Interviewer: The target is azurin, a bacterial copper protein: MFLAITKSASAQGSIQKVIIKSNDGMRFDLDEIKVQSGATIELTLVHTGKRTKEEMGHNFVLLQKEVEVRSFAMSVLDEKENGYIPESKEEIISFTKVIAGGESTTITFEAPPKGIYNFLCSVPGHFGLMKGKFIVE

The starting binder is a nanobody, numbered sequentially along its chain: DVQLQASGGGSVQAGGSLRLSCVASQNISSIQILGWYRQVPGSQRERVALIYGDFTYYAGSVEGRFTISRDNAKNSIYLQMNNLKPEDSAVYYCRALDPRDYWGQGTQVTVSS

Where do they meet?

Designer: On azurin's helical residues Glu54, Arg70, Ser71, Met74 and Ser75, and its loop residues Leu77, Asp78, Tyr84 and Val123 through Gly128. Every structure and binding effect here is a computed prediction, not a measurement. Mutations are always in the nanobody, and the residues they touch are azurin's.

Interviewer: The first candidate has L97F and R100L, both in CDR3. Leu97 rests on Pro124, and Arg100 grazes Glu54. Does the pair improve binding?

Designer: No, predicted binding is worse. Phe97 still meets Pro124, and Leu100 lies against Glu54. The ring may fit less well, or removing a positive charge near glutamate may hurt. The start remains the baseline.

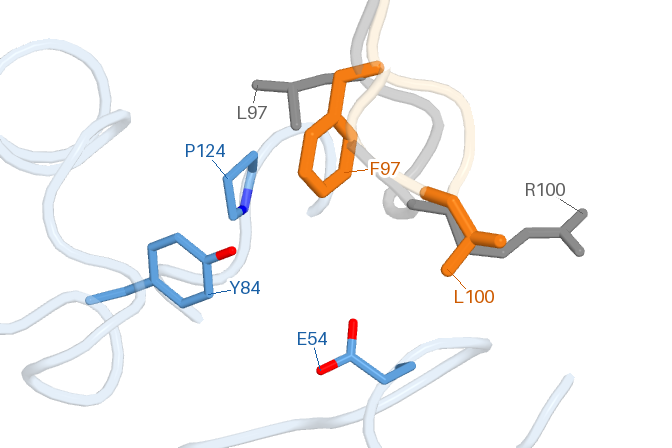
L97F and R100L with azurin's Glu54, Tyr84 and Pro124; old side chains are gray, new ones orange and target residues blue. Only one of the repeated predictions is pictured each time, with dashes for its possible hydrogen bonds; the text goes by what most predictions agree on, which may be fewer bonds.

Interviewer: In CDR1, Ile33 touches Leu77, Pro124 and Gly125. In CDR3, Arg95 forms a salt bridge with Asp78 and a hydrogen bond to Leu77's backbone. What's the likely effect of I33V with R95F?

Designer: Likely a large loss, with no reliable modelled complex. Valine offers less hydrophobic surface, and phenylalanine cannot supply arginine's polar bonds, so either could contribute.

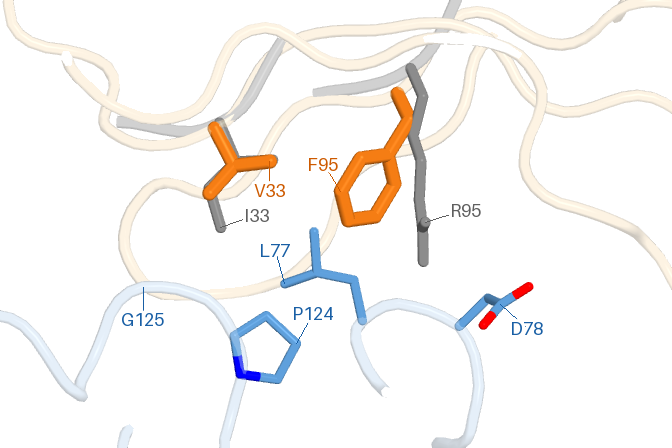
I33V and R95F with azurin's Leu77, Asp78, Pro124 and Gly125.

Interviewer: I only have budget for improvements. Does F55Y with R95D qualify? Phe55, in CDR2, lies against Arg70 and Met74, while Arg95 pairs with Asp78.

Designer: It doesn't; predicted binding falls sharply, and the nanobody's placement is uncertain. Tyrosine only adds a hydroxyl, whereas Asp95 would put a negative charge opposite Asp78, making it the likelier cause.

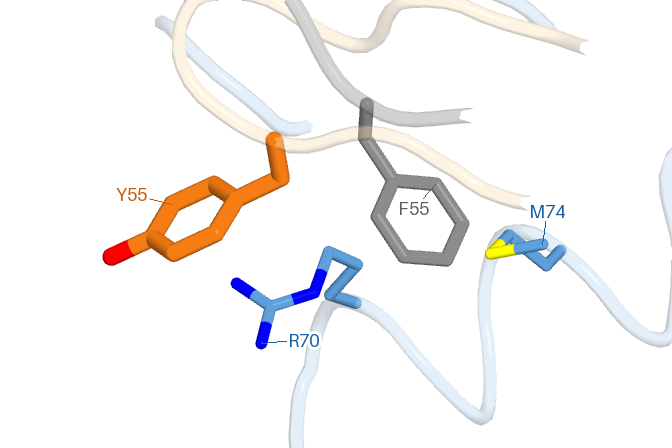
F55Y with azurin's Arg70 and Met74.

Interviewer: Tyr52, in CDR2, touches Met74, Leu77, Gly125 and Phe127, and hydrogen-bonds to Gly125's backbone. Pro99, in CDR3, brushes Glu54, Glu55, Val123, Pro124 and His126. What consequence do Y52F and P99K have?

Designer: Binding is predicted to weaken. Phe52 loses Gly125 and its hydrogen bond, while adding Arg70 and Ala73. Lys99 reaches Glu55 and Met56 but comes near azurin's Arg51. The missing hydroxyl or that charge repulsion could be responsible.

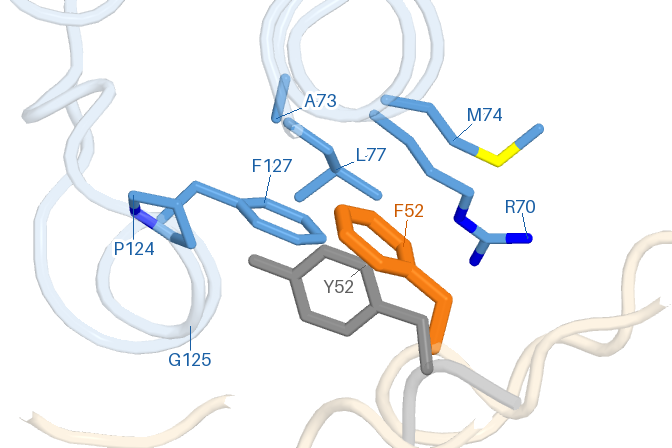
Y52F with azurin's Arg70, Ala73, Met74, Leu77, Pro124, Gly125 and Phe127.

Interviewer: Tyr57, in CDR2, leans on Met74, and Arg95 bonds to Leu77 and Asp78. Do Y57M and R95M improve binding?

Designer: No, the prediction is far worse, with no dependable binding geometry. Methionine is long like arginine but uncharged, so it cannot keep the salt bridge. Met57's share is unclear.

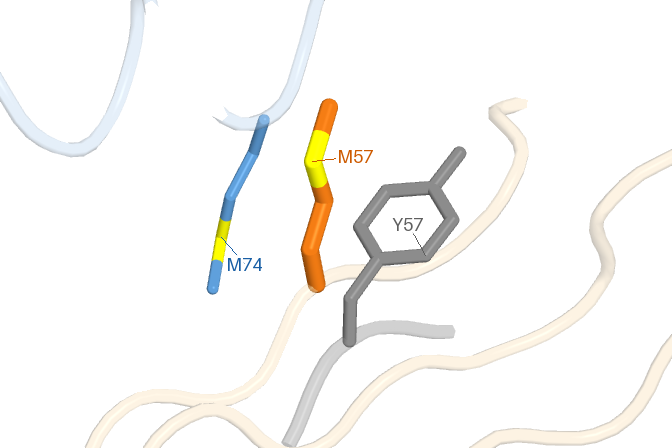
Y57M with azurin's Met74.

Interviewer: What's the likely effect of Y52P with F55W? Both original rings contact Met74, with Tyr52 also reaching Gly125 and Phe127, and Phe55 reaching Arg70.

Designer: Likely a large loss; no convincing complex emerges. Proline removes a broad ring and may bend CDR2, while tryptophan could crowd the helix.

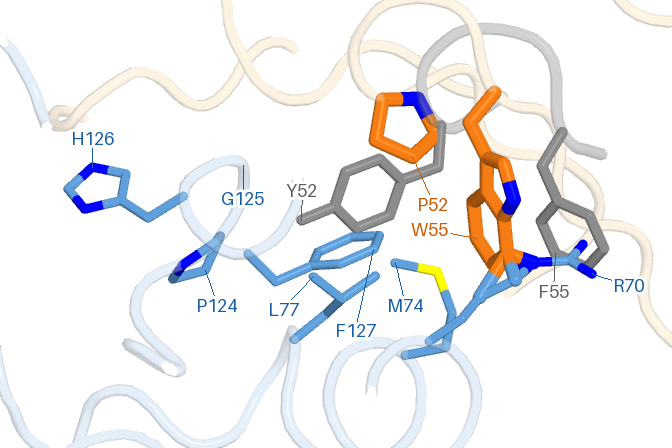
Y52P and F55W with azurin's Arg70, Met74, Leu77 and Pro124 through Phe127.

Interviewer: Would Y52I with R95Y earn a place in my budget? Tyr52 spans Met74 to Phe127, and Arg95 holds Asp78.

Designer: It wouldn't; expected binding drops steeply, and the arrangement is unresolved. Branched isoleucine may cover less than a flat ring, and tyrosine brings no positive charge to Asp78.

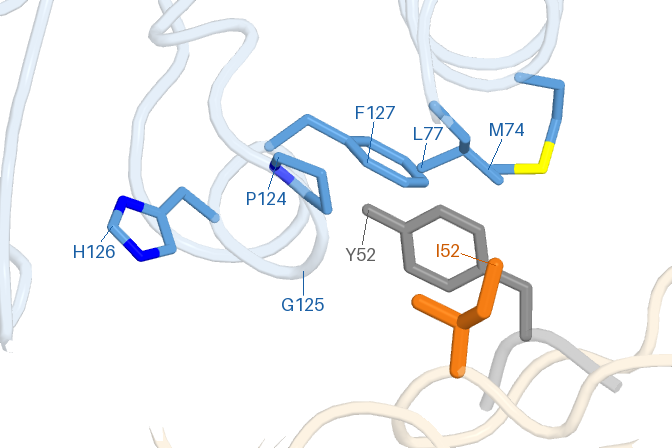
Y52I with azurin's Met74, Leu77 and Pro124 through Phe127.

Interviewer: Gln32, in CDR1, has no stable contact, and Phe55 sits against Arg70 and Met74. What do Q32P and F55Y do to binding?

Designer: Predicted binding becomes stronger, so both enter the baseline. Pro32 settles against Gly125 and Tyr55 keeps both partners, although the nanobody's Leu50 eases off Met74. Proline may stiffen CDR1 and fit closely against a glycine, but neither mutation is isolated. The result also points to R95D as the trouble in the earlier F55Y candidate.

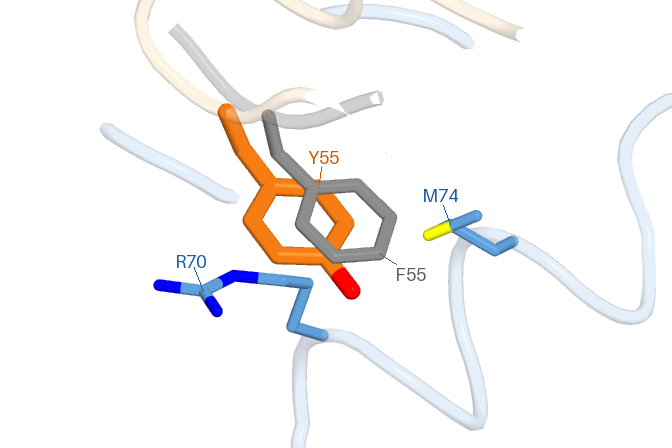
F55Y with azurin's Arg70 and Met74.

Interviewer: Leu50, in CDR2, now only skims Met74 and Leu77, while Pro99 rests on Val123 and Pro124. Do L50P and P99M improve binding?

Designer: No, modelled binding is worse. Pro50 presses on Met74 and Leu77, but Met99 shifts to Glu55 and Met56. Among other nanobody residues, Tyr37 gains a hydrogen bond to Asp78, while Arg47 and Tyr52 lose theirs to the backbone of Met74 and Gly125, respectively. Leaving the hydrophobic Val123 and Pro124 may be part of the cost.

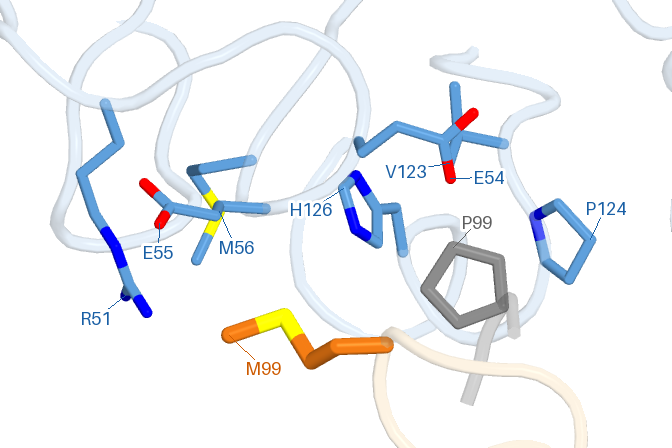
P99M with azurin's Arg51, Glu54, Glu55, Met56, Val123, Pro124 and His126.

Interviewer: What's the likely effect of L50P with R100L? Leu50 has that light contact with Met74 and Leu77, and Arg100 just reaches Glu54.

Designer: Likely a loss. Pro50 packs as in the previous candidate, with the same hydrogen bonds traded, and Leu100 hardly meets Glu54. Both candidates carrying R100L fare worse, hinting that the positive charge helps, though the contacts don't establish it.

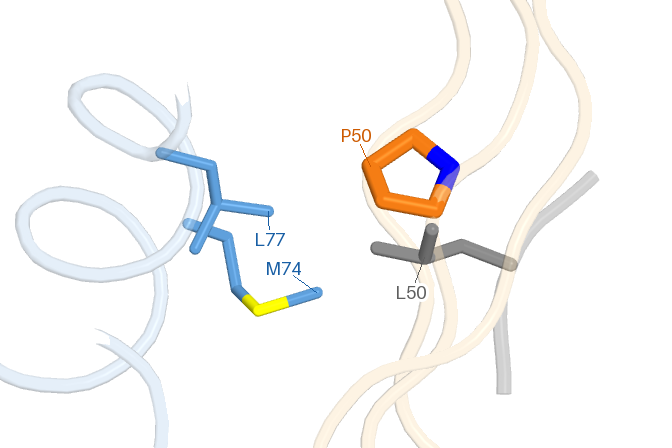
L50P with azurin's Met74 and Leu77.

Interviewer: Pro32 touches Gly125, and Leu97 now covers Leu77 and Pro124. Does P32V with L97T qualify as an improvement?

Designer: It doesn't; predicted binding goes down. Val32 has no lasting contact, and Thr97 retains only Pro124. The nanobody's Ile33 picks up Gly125 and its Tyr37 picks up Asp78, apparently without compensating. Smaller, more polar threonine probably suits this greasy patch less well, and proline's rigidity may be missed.

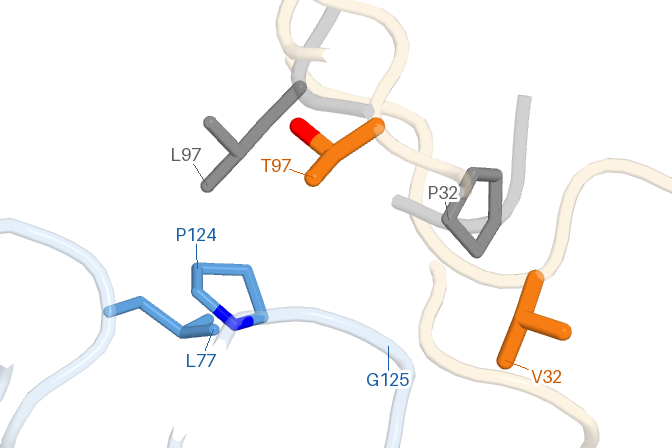
L97T and P32V with azurin's Leu77, Pro124 and Gly125.

Interviewer: What consequence do Y52D and R95T have? Tyr52 lies across Met74, Leu77, Gly125 and Phe127, and Arg95 bridges to Asp78.

Designer: Binding is expected to be much weaker, with no trustworthy placement. Aspartate would bring charge into a hydrophobic patch, and threonine is too short and neutral to stand in for arginine.

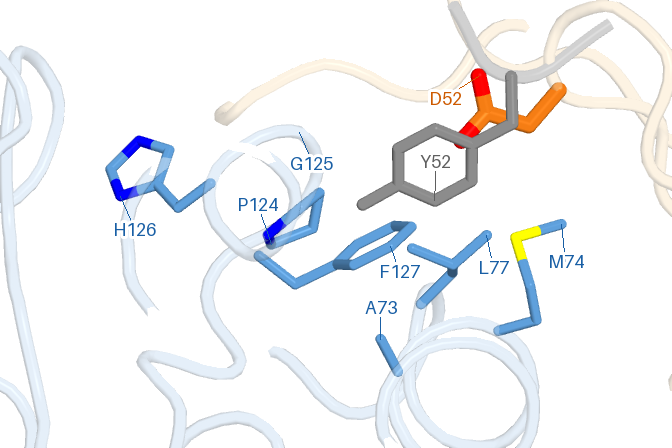
Y52D with azurin's Ala73, Met74, Leu77 and Pro124 through Phe127.

Interviewer: Tyr55 contacts Arg70 and Met74, and Leu97 contacts Leu77 and Pro124. Do Y55G and L97F improve binding?

Designer: No, they make predicted binding far worse. Gly55 holds no steady contact, and Phe97 keeps only Pro124. The nanobody's Ile33 also leaves Leu77, and its Pro99 leaves Val123 and Pro124. Removing the ring from the helix plausibly costs much, though Phe97 may also unsettle its neighbours.

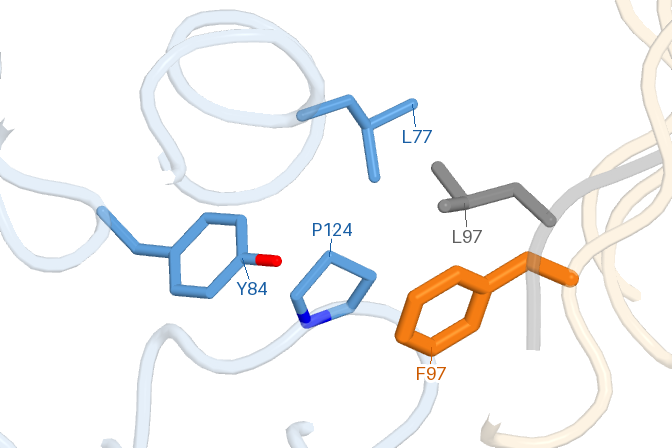
L97F with azurin's Leu77, Tyr84 and Pro124.

Interviewer: What's the likely effect of I33S with R100N? Ile33 sits on Leu77 and Pro124, while Arg100 is at the edge of Glu54.

Designer: Likely a large loss, and the complex cannot be modelled with confidence. Small, polar serine would leave hydrophobic surface uncovered, and asparagine removes the charge near Glu54. Both may matter.

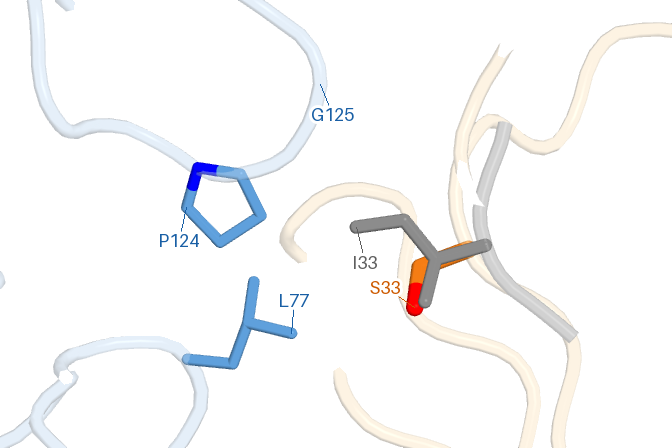
I33S with azurin's Leu77, Pro124 and Gly125.

Interviewer: Should I spend my budget on R95S with R100T? These arginines pair with Asp78 and graze Glu54, respectively.

Designer: No; predicted binding falls a long way, with no settled orientation. Both positive charges disappear from near acidic residues. The salt bridge is probably the greater loss, since every Arg95 replacement so far ends this way.

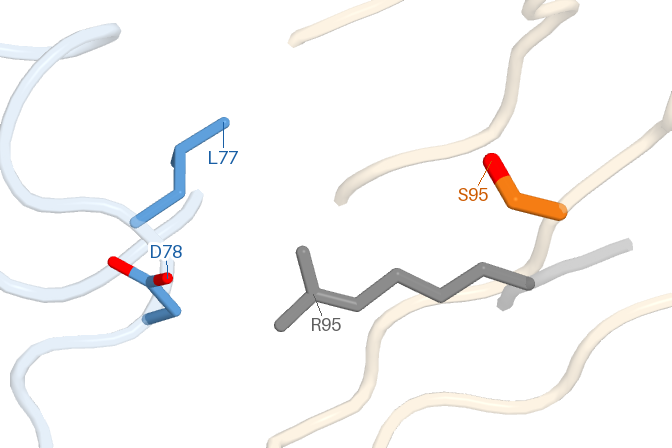
R95S with azurin's Leu77 and Asp78.

Interviewer: Leu50 lightly touches Met74 and Leu77, and Tyr57 rests on Met74. What consequence do L50P and Y57V have?

Designer: Predicted binding becomes stronger, and both join the baseline. Pro50 fits against Met74 and Leu77, while Val57 has no stable contact. In the framework, Tyr37 hydrogen-bonds to Asp78, and Arg47 trades its bond to Met74's backbone for a salt bridge with Asp78. The nanobody's Tyr52 loses Leu77 and its Gly125 hydrogen bond, so that bond appears dispensable.

The added pairing with Asp78 may explain the gain. Because L50P fares worse with other partners, I can't credit either mutation alone.

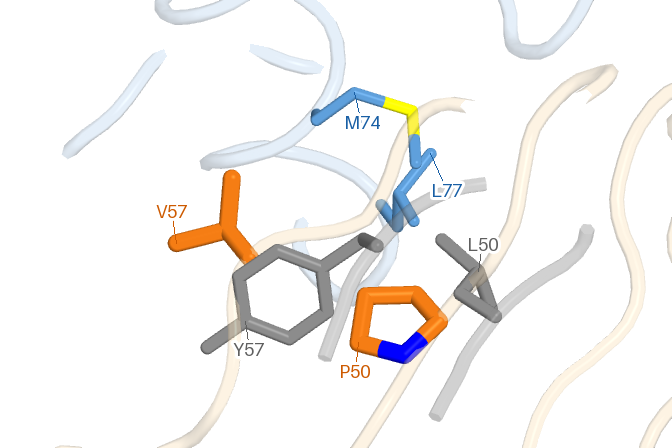
L50P and Y57V with azurin's Met74 and Leu77.

Interviewer: Tyr52 now contacts Met74 and Phe127, and Tyr55 contacts Arg70 and Met74. Do Y52N and Y55R improve binding?

Designer: No, computed binding is far worse. Asn52 keeps both partners and hydrogen-bonds to Arg70, but Arg55 loses Met74 and brings its positive charge close to Arg70. The nanobody's Pro99 also slips off Pro124. Repulsion and reduced aromatic packing probably outweigh the new bond.

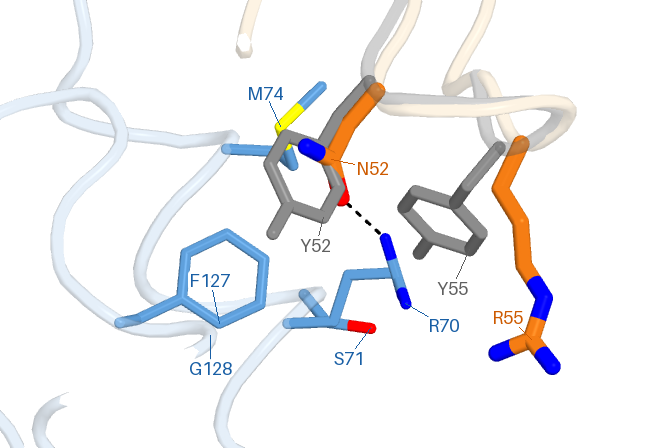
Y52N and Y55R with azurin's Arg70, Ser71, Met74, Phe127 and Gly128.

Interviewer: Which design comes out best overall?

Designer: The one carrying Q32P, L50P, F55Y and Y57V. It is predicted to bind far better than the start, with moderate confidence in the interface. Its sequence is: DVQLQASGGGSVQAGGSLRLSCVASQNISSIPILGWYRQVPGSQRERVAPIYGDYTVYAGSVEGRFTISRDNAKNSIYLQMNNLKPEDSAVYYCRALDPRDYWGQGTQVTVSS

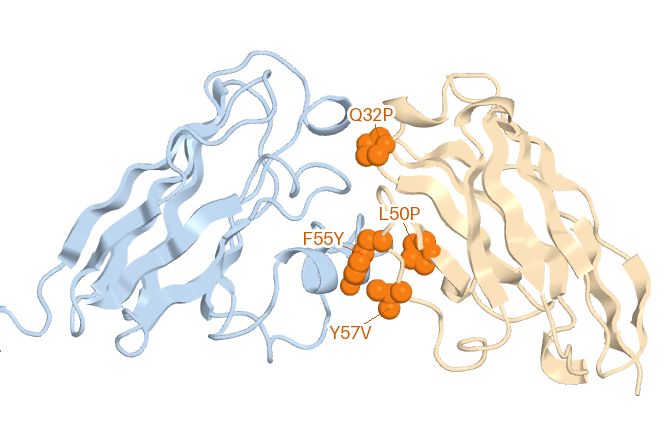
The final complex, with azurin pale blue, the nanobody pale orange and side chains that differ from the start as orange spheres.

Interviewer: So what does azurin want from a binder?

Designer: The predictions favor polar partners for its Asp78 and hydrophobic cover nearby. On the nanobody, that means Arg95 and Arg47 for salt bridges, with Tyr37 adding a hydrogen bond. Aromatic rings suit positions 52 and 55, against the target's Met74, Phe127 and Arg70. Ile33, Leu97 and Pro99 supply nonpolar packing around its Leu77, Val123 and Pro124. Compact prolines at 32 and 50 meet its Gly125 and its Met74 and Leu77, respectively, while position 57 needs no ring in this combination.

The predictions argue against replacing the nanobody's Arg95, putting small or polar residues on the hydrophobic patch, and placing positive charge beside azurin's Arg70 or Arg51. More tentatively, they favor keeping Arg100. Since every mutation comes paired with another, each of these preferences remains an inference.